The target is the bacterial UPF0225 protein TAE01_32790.

Target sequence: MSRAFGGDLSTPCPCGGGAEGLTYAVCCAPLHRGERLAVTAEELMRSRYAAFATGDEDYLVRTWHPRTRPDRVGLDPATRWTGLTVLRTHGGGPDEPDGVVEFVARWTEPSAGAGSRRGELHEVSRFARRAGRWLYVDGEHR

Starting minibinder sequence: NKEEEEDLKELKGQNEVMKRLVLYEKREAKKFKKKLEEEPEEFTKEELEDFIYDYEEYKEYFIGDSQRLRKLIKEIIKLLKKQLKKQ

Computed backbone of the complex, before any changes:
């Protein structure tokens, strides 16, 4: 309902929108809708961050490597993802079989008292290209 | 569509996220199968070997209890192996 009335077309992409600061409508939304596939491991990582931020469980599940996919995706509806910084990448190019992306994701959530609490997730994530698609394999928290 | 309705009947009793995943994976596999059937010469020998490895691994990690998806994956593997022998 709300999206049919133009909400997301002007919204900055949760992932930051790349170097150009693209809106969600042109950055990650096409990947979430299945209109195109991520070309690099970094693009997949950014689109998965945006899926966490928008609550898109289906996207997270279908972009997870079947070998490592958990029985449940642990989306916490109280968590608000507030920023993403990609620190470095290794491999993950369009013609490469694997890639690694190191990033910091920031979040907030309400507390029982006044205000909110905040934190960061620092992860080194591994990606693999299988049957023409980039997939998330696993990650190590730092 | 009617094929997806039959797929959903087979998946009756599975949770909704897994049903949607199986339908999605089946659609993507059908796209690949069509390309393999229509443009097999676009794939190098190394690419065919890589796809065989990938689809054998995927077959091992089935999603849900979908015999229809399993059958499609097996068909794709057969086609890949057949094309590899021609090259």
């Amino acid at each position: 309902m709300s999206r049919a009335f133009g909400g997301d077309l002007s919204t900055p992409c949760p992932c930051g929108g790349g170097a150009e600061g693209l809106t969600y409508a042109v950055c990650c939304a096409p990947l979430h809708r299945g209109e195109r596939l991520a070309v690099t491991a970094e693009e997949l990582m950014r689109s998965r961050y945006a899926a966490f931020a928008t609550g898109d469980e289906d996207y997270l599940v279908r972009t997870w490597h079947p070998r490592t996919r958990p029985d449940r995706v642990g989306l916490d509806p109280a968590t608000r993802w507030t920023g993403l910084t990609v620190l470095r990448t290794h491999g993950g190019g369009p013609d490469e079989p694997d890639g690694v992306v190191e990033f910091v994701a920031r979040w907030t959530e309400p507390s029982a008292g006044a205000g909110s609490r905040r934190g960061e997730l620092h992860e080194v994530s591994r990606f693999a290209r299988r049957a023409g698609r980039w997939l998330y394999v696993d990650g190590e928290h730092r | 569509n009617k094929e997806e309705e039959e797929d959903l009947k087979e998946l009756k009793g599975q949770n909704e996220v897994m049903k949607r995943l199986v339908l999605y994976e089946k659609r993507e596999a059908k796209k690949f199968k069509k390309k393999l059937e229509e443009e097999p010469e676009e794939f190098t020998k190394e690419e065919l070997e890589d796809f065989i490895y990938d689809y054998e691994e995927y077959k091992e990690y089935f999603i849900g209890d979908s015999q229809r998806l399993r059958k499609l994956i097996k068909e794709i593997i057969k086609l890949l192996k057949k094309q590899l022998k021609k090259q």

All complexes described here are computed models, and the outcomes drawn from them are predictions rather than measurements.

## Mutant 1: E57K

In the starting design, which serves as the parent sequence until a mutant outranks it, Glu57 on binder helix 3 forms salt bridges with target Arg67 and Arg130. With E57K, predicted affinity decreases sharply. No reliable binding mode remains, probably because these arginines repel the lysine.

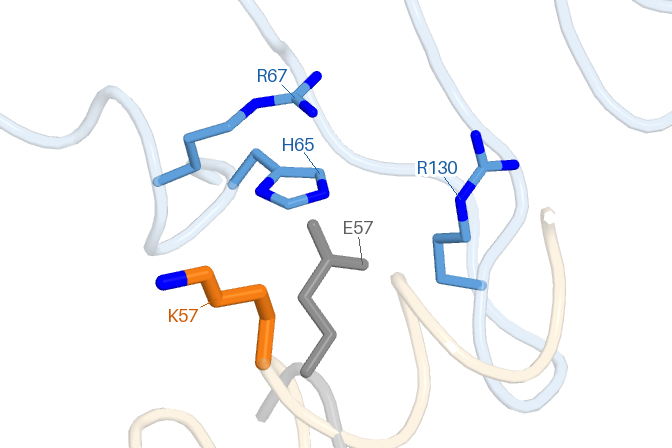
E57K near target His65, Arg67 and Arg130, with the old side chain gray, the new one orange and target residues blue. The close-ups each come from a single predicted structure, whose polar contacts are dashed; the description keeps to bonds found in a majority of the models.

## Mutant 2: L21E

Leu21, on binder helix 2, rests against target Val61 and Arg62. L21E ranks far worse than the parent sequence. The binder has no well-defined placement, which suggests that burying a carboxylate against valine costs more than the nearby arginine can repay.

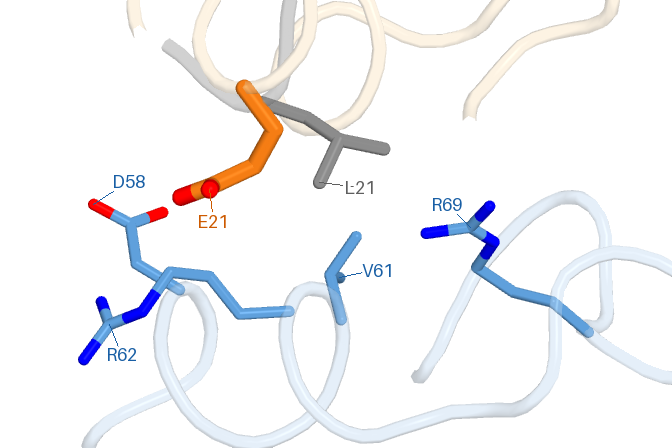
L21E among target Asp58, Val61, Arg62 and Arg69.

## Mutant 3: E57T

E57T puts a short, neutral side chain in place of the binder glutamate paired with target Arg67 and Arg130. The mutation is predicted to be harmful, and the complex becomes uncertain. The penalty is smaller than with lysine, as expected if attraction is lost without repulsion being added.

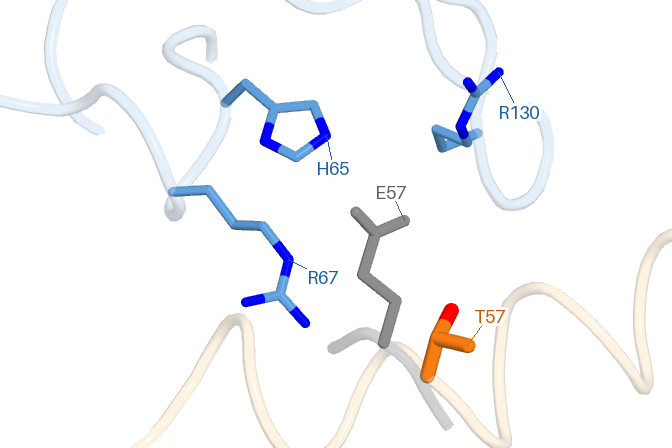
E57T beside target His65, Arg67 and Arg130.

## Mutant 4: Y61Q

Tyr61, on binder helix 3, lies against target Pro66 and Arg67. Y61Q is predicted to be harmless, ranking about level with the parent sequence, which is retained. Glutamine still touches Pro66 but not Arg67, so the ring appears dispensable here.

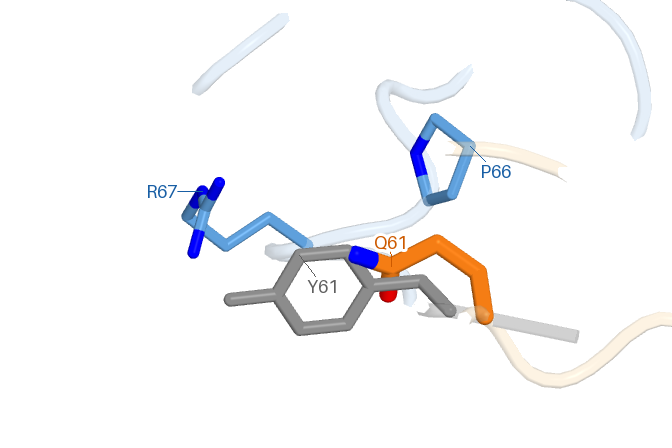
Y61Q next to target Pro66 and Arg67.

## Mutant 5: E25L/D54K

Glu25, on binder helix 2, forms a salt bridge with target Arg133. Asp54, on binder helix 3, contacts target Arg130 and Ala131 and hydrogen-bonds to the latter's backbone. E25L/D54K underperforms by a wide margin in silico and yields no dependable complex. Removing acids and adding a lysine probably suits this arginine-rich surface poorly, although the individual effects cannot be separated.

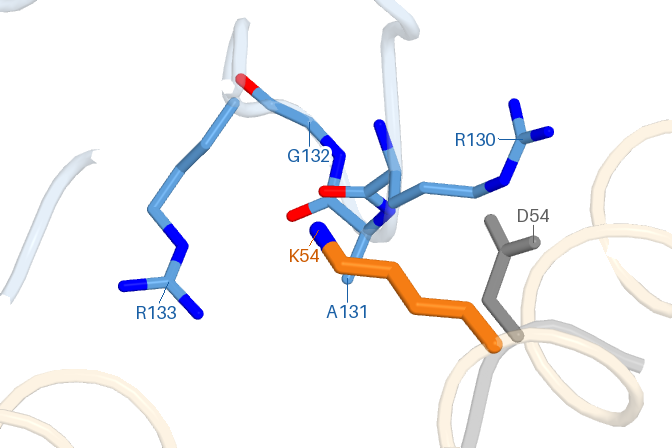
D54K, overlaid on the parent pose, with target Arg130, Ala131, Gly132 and Arg133.

## Mutant 6: E25T/Q83E

E25T/Q83E changes binder Glu25, the partner of target Arg133, and Gln83 on binder helix 4, which has no persistent target contact. Predicted affinity is much lower, and the binding geometry is unresolved. The lost salt bridge is the likelier cause, though neither mutation is tested alone.

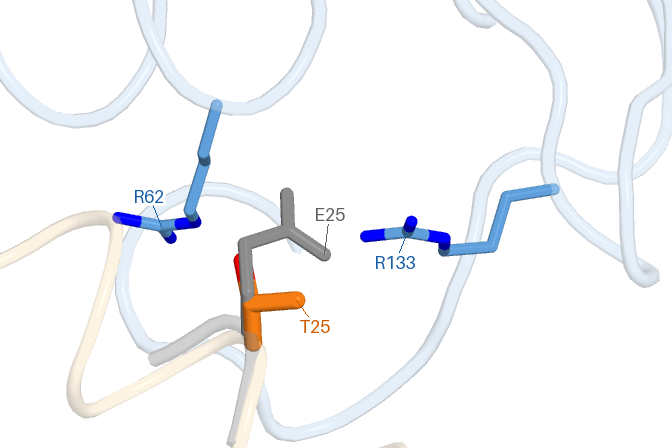
E25T, overlaid on the parent pose, with target Arg62 and Arg133.

## Mutant 7: V17T/Y24A

On binder helix 2, Val17 touches target Val61, and Tyr24 leans on target Arg62. V17T/Y24A is predicted to be very harmful, leaving no clear docking arrangement. Threonine brings a hydroxyl to a nonpolar contact and alanine removes a broad ring, so either could loosen the packing.

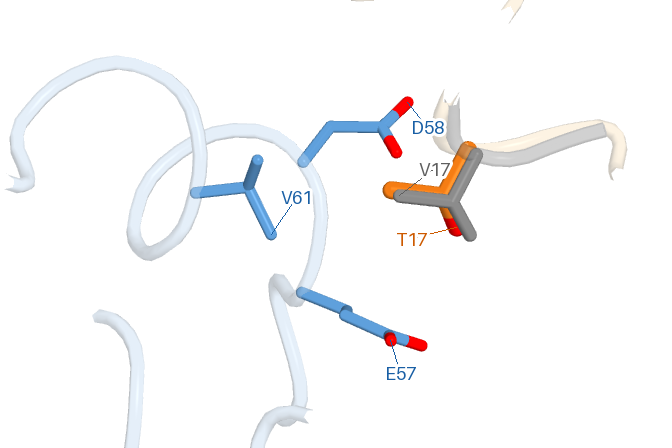
V17T, overlaid on the parent pose, with target Glu57, Asp58 and Val61.

## Mutant 8: E25W/E57Q

E25W/E57Q replaces the binder glutamates that pair with target Arg133 and with target Arg67 and Arg130, respectively. The mutant ranks far worse and cannot be placed reliably. Neither new side chain is charged, so lost electrostatic attraction is a plausible cause, perhaps compounded by tryptophan's bulk.

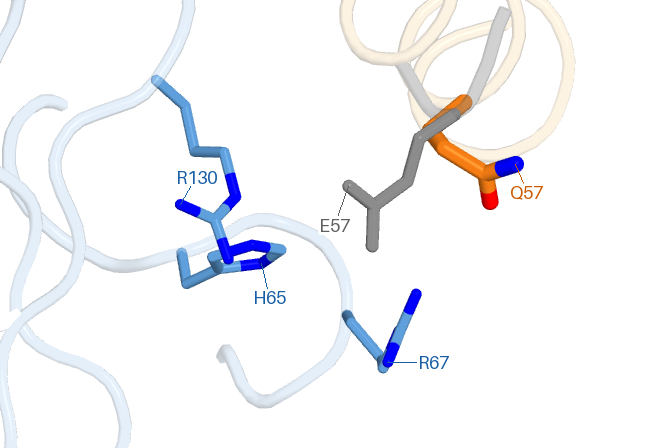
E57Q, overlaid on the parent pose, with target His65, Arg67 and Arg130.

## Mutant 9: V17H/E57D

V17H/E57D alters the binder valine that meets target Val61 and shortens the acid that reaches target Arg67 and Arg130. Predicted affinity decreases, and no trustworthy pose emerges. Keeping the negative charge is insufficient in this pair: aspartate may not reach far enough, or histidine may fit poorly against valine.

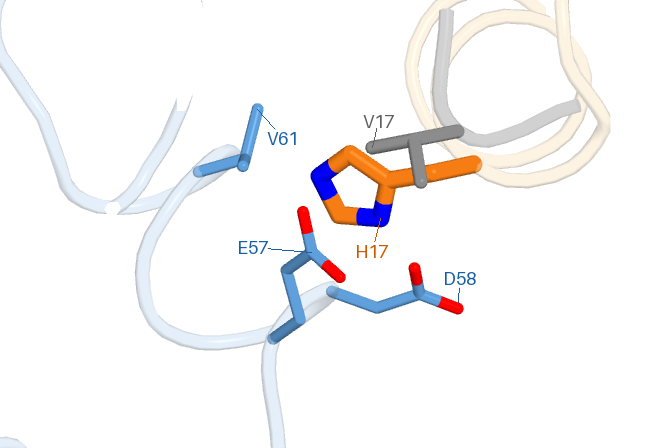
V17H, overlaid on the parent pose, with target Glu57, Asp58 and Val61.

## Mutant 10: D54P

Binder Asp54 sits against target Arg130 and Ala131, hydrogen-bonding to the alanine's backbone. D54P underperforms in silico, with the binding mode left in doubt. Proline's side chain cannot form that bond, and its rigid ring may also distort helix 3.

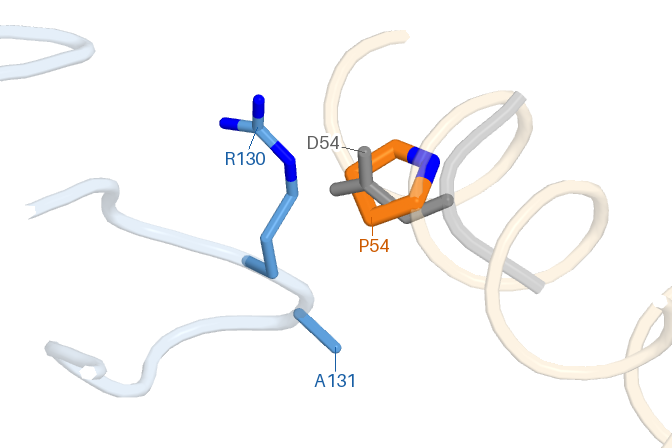
D54P beside target Arg130 and Ala131.

## Mutant 11: Y55S/Y58L

On binder helix 3, Tyr55 contacts target Ala131, and Tyr58 contacts target Pro66. Y55S/Y58L ranks worse, so the starting design remains the parent sequence. The model settles on no convincing complex. The smaller side chains probably offer less packing surface, but which loss matters more is unclear.

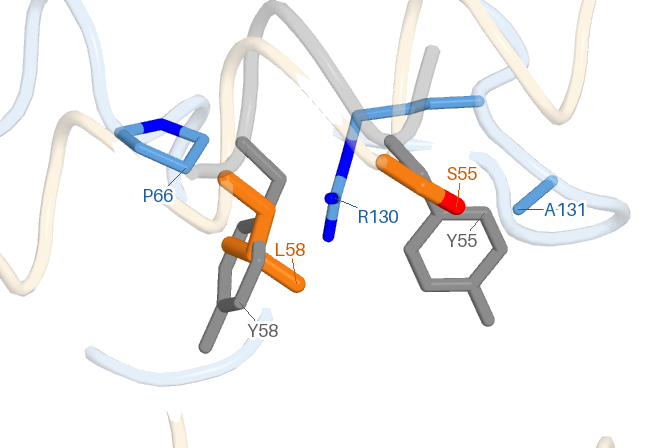
Y55S and Y58L with target Pro66, Arg130 and Ala131.

## Mutant 12: Y24S/D54E

Y24S/D54E removes the binder ring that lies on target Arg62 and lengthens the acid beside target Arg130 and Ala131. Predicted affinity is far lower, and the binder's position is ill-defined. As in mutant 7, the loss of binder Tyr24 may be responsible, but again it comes with another mutation.

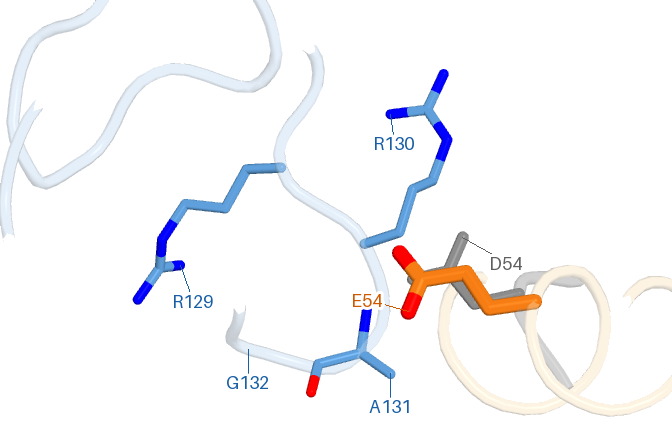
D54E, overlaid on the parent pose, with target Arg129, Arg130, Ala131 and Gly132.

## Mutant 13: N15P/D54Y

Asn15 lies in a binder loop without lasting target contact, while binder Asp54 touches target Arg130 and Ala131. With N15P/D54Y, predicted affinity increases greatly, and this mutant becomes the parent sequence.

Binder Tyr54 keeps those packing partners and exchanges the hydrogen bond to the Ala131 backbone for one to target Arg133. Binder Asp50 now bonds to that backbone, binder Leu21 reaches target Arg69, and binder Tyr55 leaves target Ala131. Binder Pro15 still makes no regular contact. Tyrosine, combining a broad ring with a hydroxyl, is the likelier source of the gain, although proline could contribute by stiffening the loop.

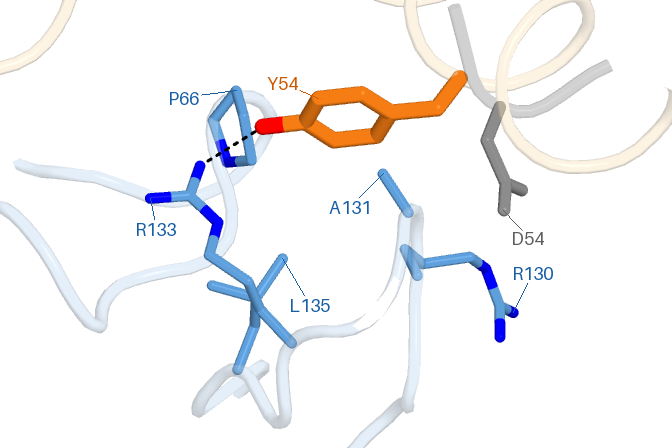
D54Y among target Pro66, Arg130, Ala131, Arg133 and Leu135.

## Mutant 14: F51V

Phe51, on binder helix 3, rests on target Ala131. F51V ranks worse than the new parent sequence. Valine touches target Arg130 and Ala131, but the binder adopts a different pose, perhaps because the short, branched side chain cannot support the previous one.

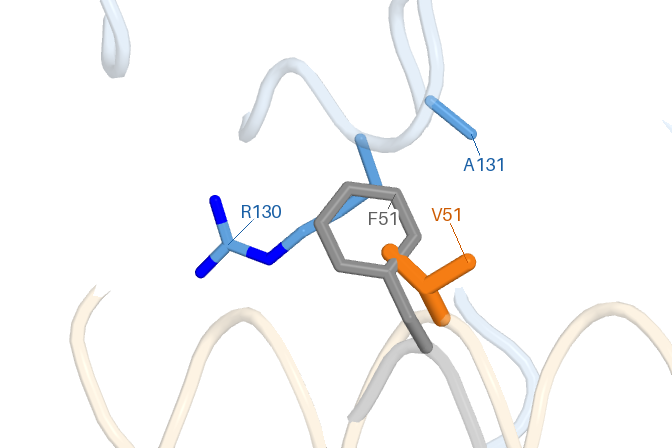
F51V with target Arg130 and Ala131, the parent binder overlaid on the new pose.

## Mutant 15: F51Y

F51Y adds a hydroxyl to the binder ring that contacts target Ala131. The mutation is predicted to be strongly harmful. No credible pose remains, so contacts cannot explain why so small a change costs so much. The rigid ring may hold the hydroxyl where it has no room.

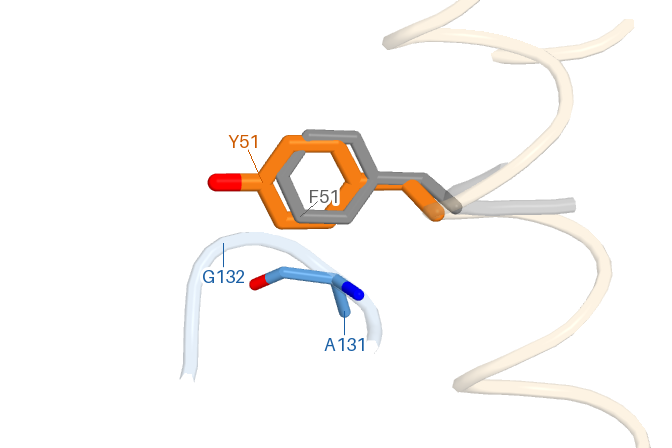
F51Y, overlaid on the parent pose, with target Ala131 and Gly132.

## Mutant 16: F51R

F51R exchanges the same binder phenylalanine, next to target Ala131, for a long, positively charged side chain. The mutant outperforms the parent sequence in silico and takes its place. Binder Arg51 keeps the Ala131 contact and adds a hydrogen bond to its backbone, while binder Leu21 loses touch with target Arg69. Arginine's flexibility probably lets it both pack and donate a hydrogen bond, which valine's side chain cannot do and tyrosine may be too rigid to manage.

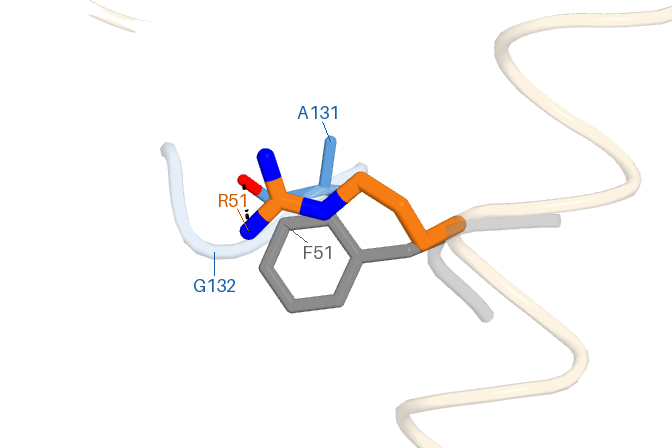
F51R beside target Ala131 and Gly132.

## Mutant 17: Y58A

In the current parent sequence, Tyr58 on binder helix 3 spans target His65, Pro66 and Arg67. Predicted affinity is lower with Y58A, which is not kept. Alanine makes no sustained contact, and binder Tyr61 loses its backbone hydrogen bond to target Arg69. Binder Tyr53 gains contact with target Arg130, and binder Glu57 a salt bridge with target Arg67, but these apparently do not make up for the missing ring.

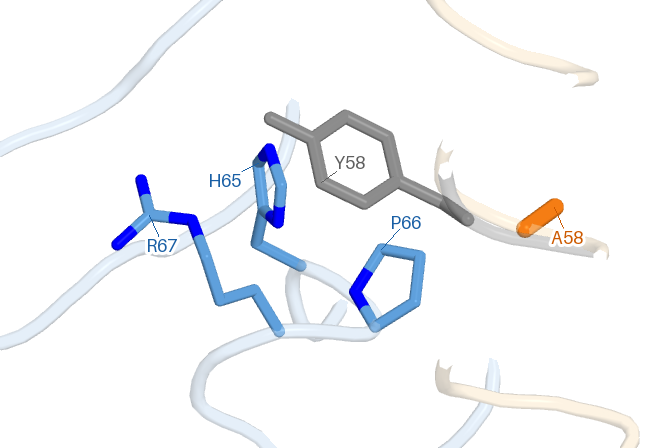
Y58A with target His65, Pro66 and Arg67.

## The final design and the target's preferences

The best design overall is mutant 16, which carries N15P/F51R/D54Y. It ranks far better than the starting design, and its interface is modelled with confidence.

Final sequence: NKEEEEDLKELKGQPEVMKRLVLYEKREAKKFKKKLEEEPEEFTKEELEDRIYYYEEYKEYFIGDSQRLRKLIKEIIKLLKKQLKKQ

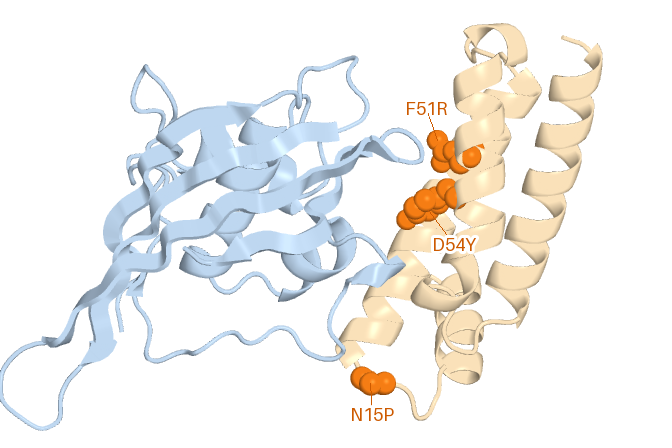
The final complex, with the target pale blue, the binder pale orange and the side chains that differ from the start as orange spheres.

The predictions favor a binder whose helix 2 brings nonpolar side chains at positions 17 and 21 to target Val61, and probably a ring at 24 to target Arg62. Complementary charges flank this patch, with binder Arg20 meeting target Asp58 and binder Glu25 meeting target Arg133. Of these positions, only 21 is tested in isolation.

On binder helix 3, the predictions favor side chains that both pack and hydrogen-bond around target Ala131. Binder Asp50 and Arg51 engage its backbone, while Tyr54, introduced together with Pro15, lies against target Pro66, Arg130, Ala131 and Leu135 and bonds to target Arg133. Binder Tyr58, Tyr61 and Phe62 gather around target Pro66. A large side chain appears important at 58, whereas 61 tolerates glutamine in the starting design. Glutamate is preferred at binder position 57 in that same background, although its salt bridges are not among the final contacts.

The changes to avoid in the binder, according to the predictions, are an acid at 21, lysine or threonine at 57, proline at 54, valine or tyrosine at 51, and alanine at 58. The paired mutations also argue, less directly, against removing the charge at 25 or the ring at 24.